Side-chain choices for a nanobody against a DPF motif protein

How does a binder cover a surface where oily side chains lie among charged ones? Burying hydrocarbon is generally favorable, but taking water away from a charge has a price. That is the problem posed by this site on metazoan cysteine-rich DPF motif domain-containing protein 1.

The target sequence is: MDLEESRPKGVFECELCRLSVPYTYFGQRPPNSHSVVLLEQCFITKDPFTPDKEKFLILGSPCSLCEKAVCVGTECSLFYSKRFCLPCVLQHRDDFPPEIQQEVDKRKAQKKS

The starting nanobody is: QVQLVESGGGLVQPGGSLRLSCAASGFPPEFLSDDRMGWFRQAPGQGLEAVAAINLVSGRTYYADSVKGRFTISRDNSKNTLYLQMNSLRAEDTAVYYCAAIREVDYNPRAYLLYWGQGTLVTVSS

Modelled complex:
Amino acid sequence: MDLEESRPKGVFECELCRLSVPYTYFGQRPPNSHSVVLLEQCFITKDPFTPDKEKFLILGSPCSLCEKAVCVGTECSLFYSKRFCLPCVLQHRDDFPPEIQQEVDKRKAQKKS
Amino acid sequence: QVQLVESGGGLVQPGGSLRLSCAASGFPPEFLSDDRMGWFRQAPGQGLEAVAAINLVSGRTYYADSVKGRFTISRDNSKNTLYLQMNSLRAEDTAVYYCAAIREVDYNPRAYLLYWGQGTLVTVSS
Repeated sequence: MDLEESRPKGVFECELCRLSVPYTYFGQRPPNSHSVVLLEQCFITKDPFTPDKEKFLILGSPCSLCEKAVCVGTECSLFYSKRFCLPCVLQHRDDFPPEIQQEVDKRKAQKKS
Repeated sequence: QVQLVESGGGLVQPGGSLRLSCAASGFPPEFLSDDRMGWFRQAPGQGLEAVAAINLVSGRTYYADSVKGRFTISRDNSKNTLYLQMNSLRAEDTAVYYCAAIREVDYNPRAYLLYWGQGTLVTVSS
């Protein structure tokens, strides 16, 4: 049995768009990238487009307010020091700077069209 | 912020061809050296498979073994539009194809954010 870093640990599913992808690690210290500390806990997988084993893709993170797992897609979340799902940014609008408020309003309008 | 809009999916016979397009917006004027765009696909009941990618600075390409020689990824420099030319299509190419953008994270040269679109369905029917 191969003990392989590319072996999936589980399945990441975005709780908003329902995209479902395997991930190999969840946390801040990816096991194949020495001396790397991420700004927050992330679901990650190996970068399939390069032979470099130390490179990885960030799939998403738990929302910092509601803890729903959300992907990095612009319809699902945004990053402001930590990742927040768009519904939480809208619900807590006054807690965010005006530029973030404007950004989320733009994304909401695009999603409905 | 990065936005991706796919088009070009549809129904095609085995051996046929399709060309997928992905209009991208929201990239900064300058790309970072390992910023890439590409295509993933997901067949019913299967995991997500990396298909092809192109580096936005160098033009270097990647292809999965399953599509080498049949698919060609390219980019229109003037419109920031990504293409996937799919020739000699087979039933196993049936999937939802997602355009993806891979953006370097400023604080970590090995970490990349993976953005993807809503997908476009390609059906290859015998």

All structures and binding effects here come from a structure prediction model, and none from laboratory measurement. Numbering is sequential along each chain, not by an antibody scheme. CDR1, CDR2 and CDR3 are the nanobody's variable loops. Each mutant is made from, and compared with, the best design so far, called the reference.

Problem: What happens when R36L replaces an arginine in CDR1 with leucine?

Solution: The mutant ranks far worse. Binder Arg36 forms a salt bridge with target Asp47, whereas the leucine mutant cannot be placed reliably on the target. Leucine has no charge to offer a carboxylate, so the missing pairing is the likely cause.

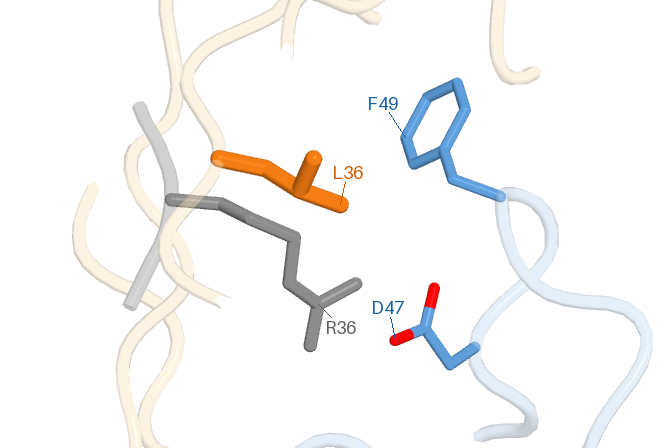
R36L is shown near target Asp47 and Phe49, with the old side chain gray, the new one orange and target residues blue. Dashes in these pictures mark polar contacts in a single prediction; the text goes by what most predictions agree on, which may be fewer bonds.

Problem: How does L114Y, putting an aromatic ring into CDR3, affect the complex?

Solution: It is predicted to destabilize it. Binder Leu114 rests against target Leu57, and its backbone hydrogen-bonds to that of target Ile58. Tyrosine may be too bulky beside this strand, though the mutant's position is too uncertain to tell.

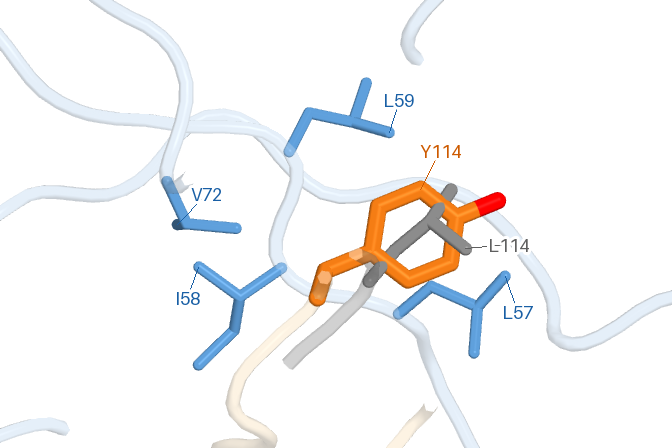
L114Y is laid onto the earlier design's pose, beside target Leu57, Ile58, Leu59 and Val72.

Problem: What about a smaller, more polar ring at that position, L114H?

Solution: This mutant is predicted to bind far more weakly. No dependable arrangement replaces leucine's contacts with target Leu57 and Ile58. Histidine's ring nitrogens favor hydrogen-bond partners, which those hydrocarbon side chains cannot supply, so polarity is a plausible culprit.

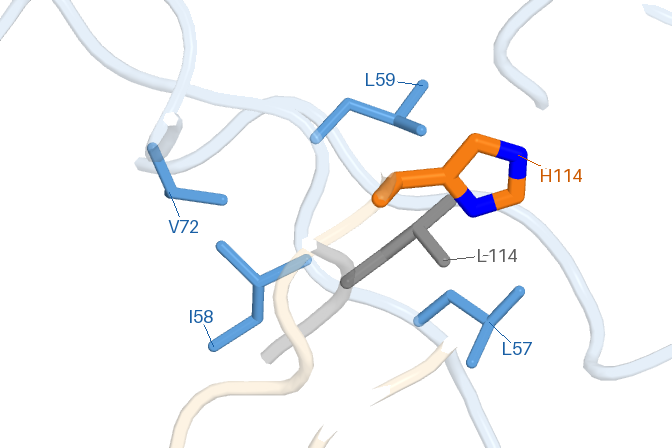
L114H appears with target Leu57, Ile58, Leu59 and Val72.

Problem: One residue earlier in CDR3, L113N exchanges leucine for a small amide. Which way does the ranking go?

Solution: The mutant ranks better and becomes the reference. Binder Leu113 touches target Ile58 and Val72, while Asn113 keeps only Val72. Losing a contact does not explain the gain, but it suggests that this position has little need of a large oily group.

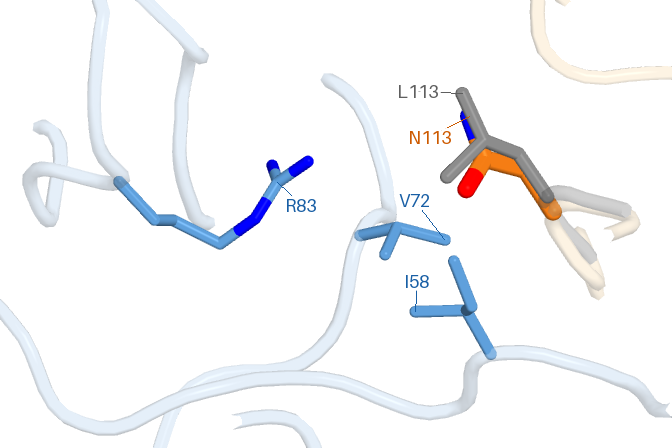
L113N is drawn among target Ile58, Val72 and Arg83.

Problem: With Asn113 carried forward, what does R36K, arginine to lysine in CDR1, do?

Solution: The ranking is essentially unchanged, and the reference keeps arginine. Lys36 preserves the salt bridge to target Asp47 and also leans on target Phe49. Set beside the leucine result, this implies that positive charge matters more than which group carries it.

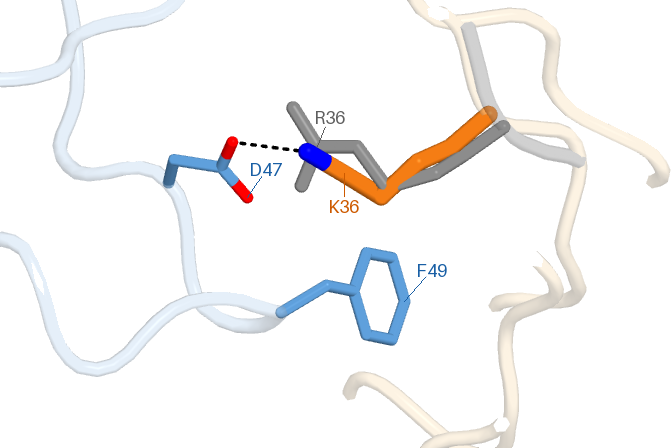
R36K is shown beside target Asp47 and Phe49.

Problem: How does Y115K, trading a CDR3 tyrosine for lysine, fare?

Solution: It ranks far worse. Binder Tyr115 lies against target Val72, and with lysine the model finds no convincing placement. A flexible, charged chain is probably a poor replacement for a broad ring over valine's methyl groups.

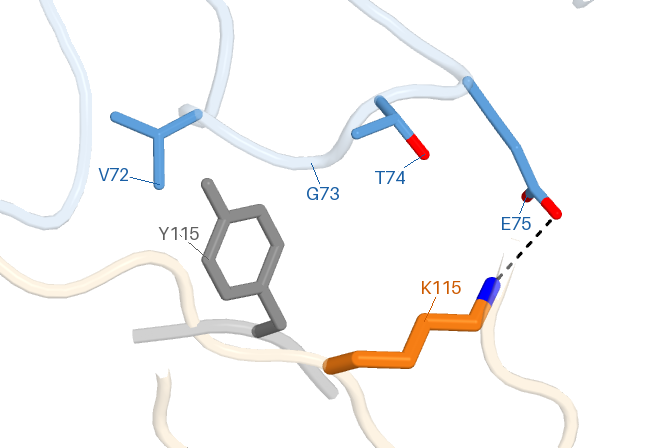
Y115K appears with target Val72, Gly73, Thr74 and Glu75.

Problem: I102Q turns a CDR3 isoleucine into glutamine. What follows?

Solution: The substitution is predicted to destabilize the complex greatly. Binder Ile102 spans target Phe49 and Leu57, linking a loop to a strand, while the mutant has no trustworthy bound structure. Presumably an amide between these nonpolar groups gives up water and gets no hydrogen bonds in return.

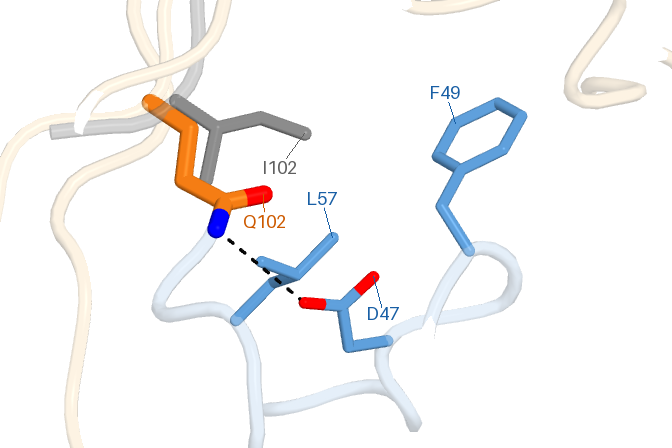
I102Q is drawn with target Asp47, Phe49 and Leu57.

Problem: In CDR2, what is the effect of A53E, from alanine to glutamate?

Solution: The mutant is predicted to bind more weakly. Both residues touch target Phe49, but Glu53 also brings its negative charge close to target Asp47. Repulsion is the likely cost, and a hydrogen bond gained elsewhere, from binder Gln1 to target Glu103, does not make up for it.

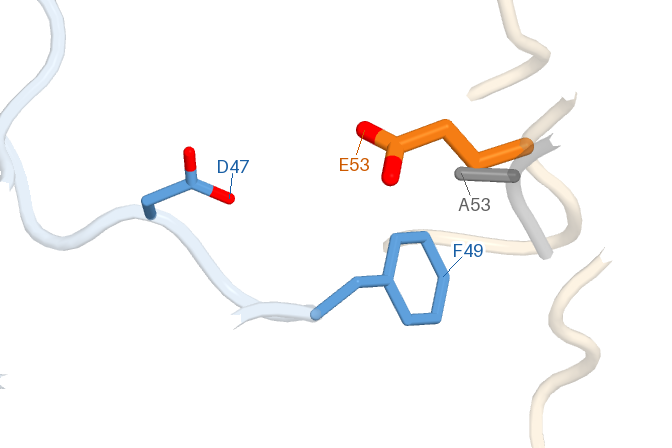
A53E is shown next to target Asp47 and Phe49.

Problem: Also in CDR2, Y62D replaces tyrosine with aspartate. Where does this mutant rank?

Solution: It ranks worse. Binder Tyr62 sits against target Phe49, but Asp62 finds no lasting partner and the nanobody shifts. Binder Arg36 now touches Phe49, yet binder Tyr107 and Trp116 leave target Leu39 and Leu19, respectively, and the backbone bond from binder Leu114 to target Ile58 disappears. The ring seems to help orient the whole nanobody.

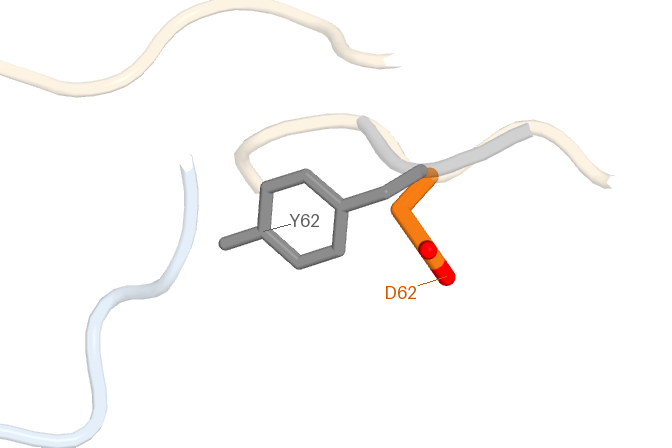
Y62D is shown with the old binder laid onto the new pose and no target residue near enough to draw.

Problem: What comes of reversing a CDR1 charge with D34K?

Solution: Predicted binding is weaker. Binder Asp34 forms a salt bridge with target Lys55, whereas Lys34 makes no consistent contact, as one might expect of like charges. Binder Tyr112 also loses its hydrogen bond to Lys55, and binder Asn113 and Trp116 part from target Val72 and Val21, respectively, so the cost may extend beyond the ion pair.

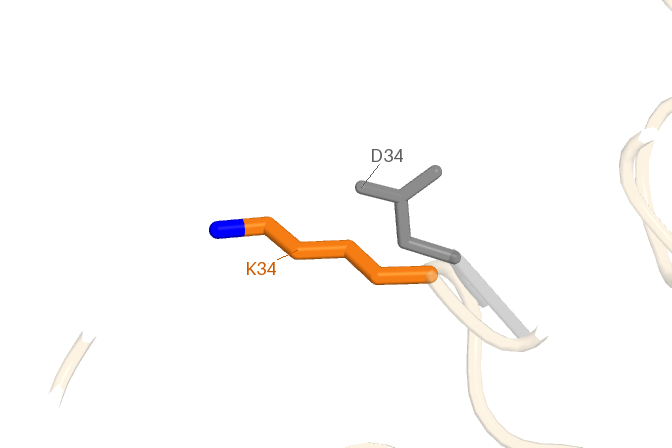
D34K is shown with the old binder overlaid on the new pose, with no target residue within drawing range.

Problem: Back in CDR3, how does L114R, leucine to arginine, compare?

Solution: It ranks far worse. Leucine's packing against target Leu57 and backbone bond to target Ile58 give way to a complex the model cannot settle. As with histidine, a polar group appears ill suited to this oily stretch of strand.

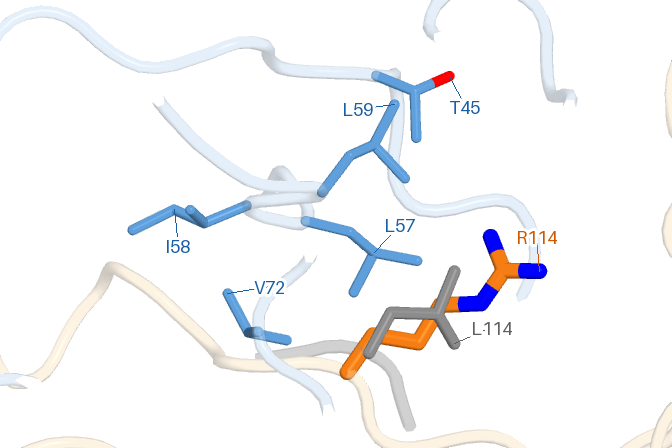
L114R appears among target Thr45, Leu57, Ile58, Leu59 and Val72.

Problem: What does L114Y do now that its neighbor in the binder is Asn113?

Solution: Again it ranks worse, this time with an interpretable structure. Tyr114 keeps the contact with target Leu57 and reaches target Leu59, but lacks leucine's backbone hydrogen bond to target Ile58. Accommodating the ring may pull the two backbones out of alignment.

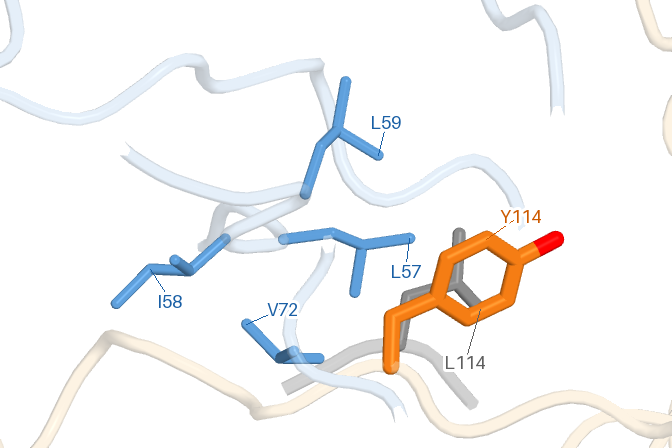
L114Y is drawn with target Leu57, Ile58, Leu59 and Val72.

Problem: Y115W enlarges a CDR3 ring from tyrosine to tryptophan. How does the complex respond?

Solution: The substitution is predicted to destabilize it. Trp115 retains tyrosine's contact with target Val72, hydrogen-bonds to that residue's backbone and also touches target Gly73. These added contacts do not account for the decline.

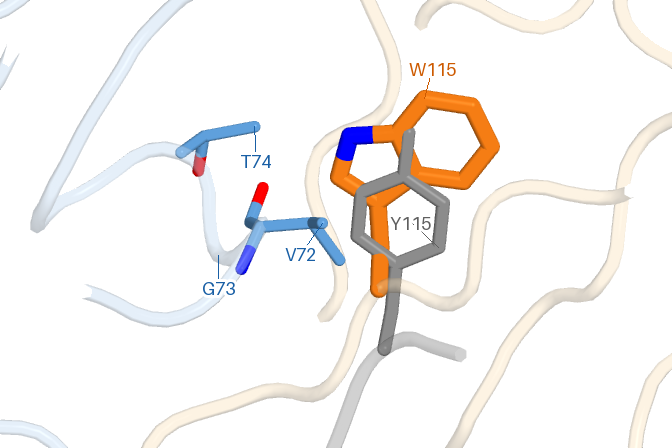
Y115W is shown by target Val72, Gly73 and Thr74.

Problem: What happens when L114I swaps the CDR3 leucine for its isomer?

Solution: The mutant is predicted to bind far more tightly and becomes the reference. Ile114 keeps both the contact with target Leu57 and the backbone bond to target Ile58, while adding target Leu59. Tyrosine also reaches Leu59 but gives up the bond, and histidine and arginine bring polarity. Isoleucine, branched near the backbone and generally comfortable in strands, probably satisfies packing and backbone geometry together.

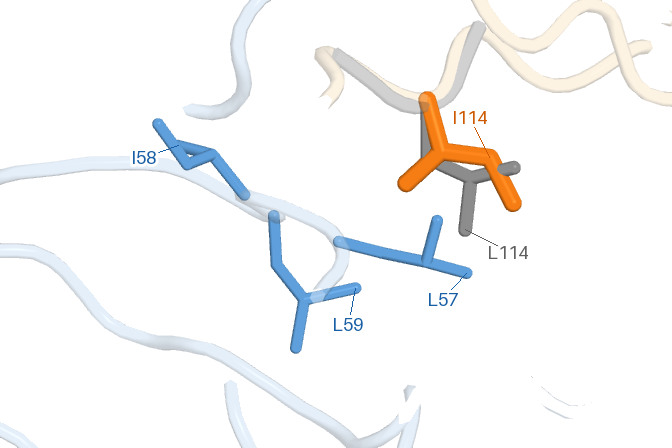
L114I appears alongside target Leu57, Ile58 and Leu59.

Problem: With Asn113 and Ile114 in place, what does R110A, trimming a CDR3 arginine to alanine, do?

Solution: The mutant ranks about the same, so Arg110 stays. Arginine's packing and salt bridge with target Glu54 vanish, while Ala110 keeps the backbone hydrogen bond to target Phe56 and nestles against that residue. Either this salt bridge contributes little or the new contact offsets its loss.

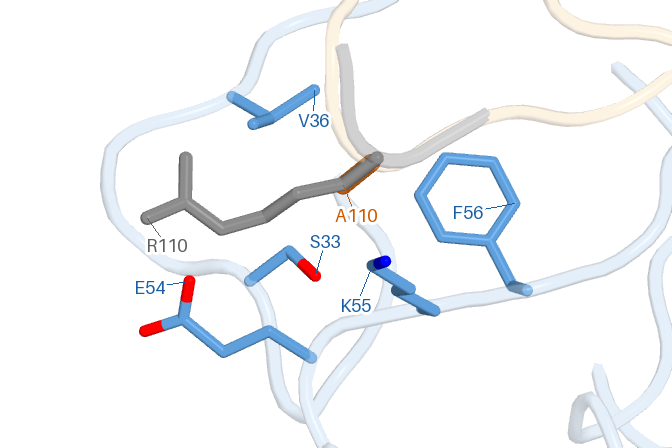
R110A is drawn with target Ser33, Val36, Glu54, Lys55 and Phe56.

Problem: Y112F removes the hydroxyl from a CDR3 tyrosine. What is the result?

Solution: The substitution is predicted to stabilize the complex and joins the reference. Phe112 still lies against target Lys55 and keeps the backbone bonds to target Phe56 and Ile58, but loses tyrosine's hydrogen bond to Lys55 and its contact with target Leu57. The contacts alone do not explain the gain; perhaps dehydrating the hydroxyl costs more than its bond repays.

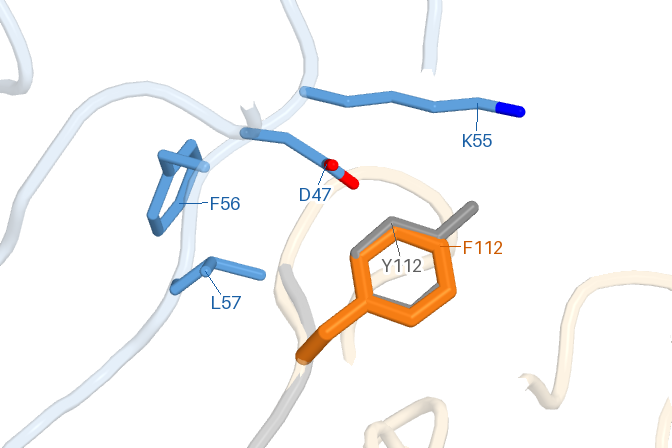
Y112F is shown with target Asp47, Lys55, Phe56 and Leu57.

The best design overall carries Y112F, L113N and L114I. It ranks far better than the start, and its interface is predicted with confidence.

Its sequence is: QVQLVESGGGLVQPGGSLRLSCAASGFPPEFLSDDRMGWFRQAPGQGLEAVAAINLVSGRTYYADSVKGRFTISRDNSKNTLYLQMNSLRAEDTAVYYCAAIREVDYNPRAFNIYWGQGTLVTVSS

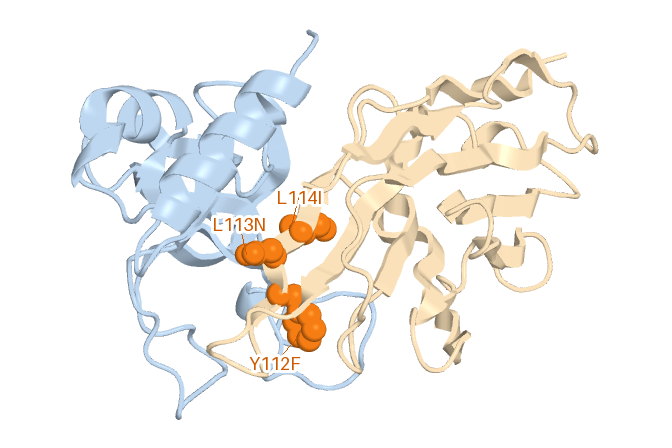
The whole final complex shows the target in pale blue and the binder in pale orange, with the Y112F, L113N and L114I side chains as orange spheres.

What, then, does this target want? The predictions favor a CDR3 whose backbone, at positions 110, 112 and 114, pairs with target Phe56 and Ile58. Among the side chains tried, they prefer isoleucine at 114 against target Leu57 and Leu59, phenylalanine at 112, and asparagine at 113 and tyrosine at 115 beside target Val72. Position 110 accepts either arginine or alanine.

They also favor a largely nonpolar enclosure for target Phe49, including binder Ile102, Tyr62 and the small Ala53. The binder's framework residues Phe40 and Ala50 join it, and its Trp116 covers target Leu19 and Val21, although no mutant tests these. Charges are best matched, with arginine or lysine at binder position 36 for target Asp47 and aspartate at 34 for target Lys55.

The predictions argue against polar or charged replacements at binder positions 102 and 114, lysine at 34 or 115, acids at 53 or 62, and loss of the charge at 36. They also disfavor extra bulk at 114 or 115, even when a larger ring touches more of the target.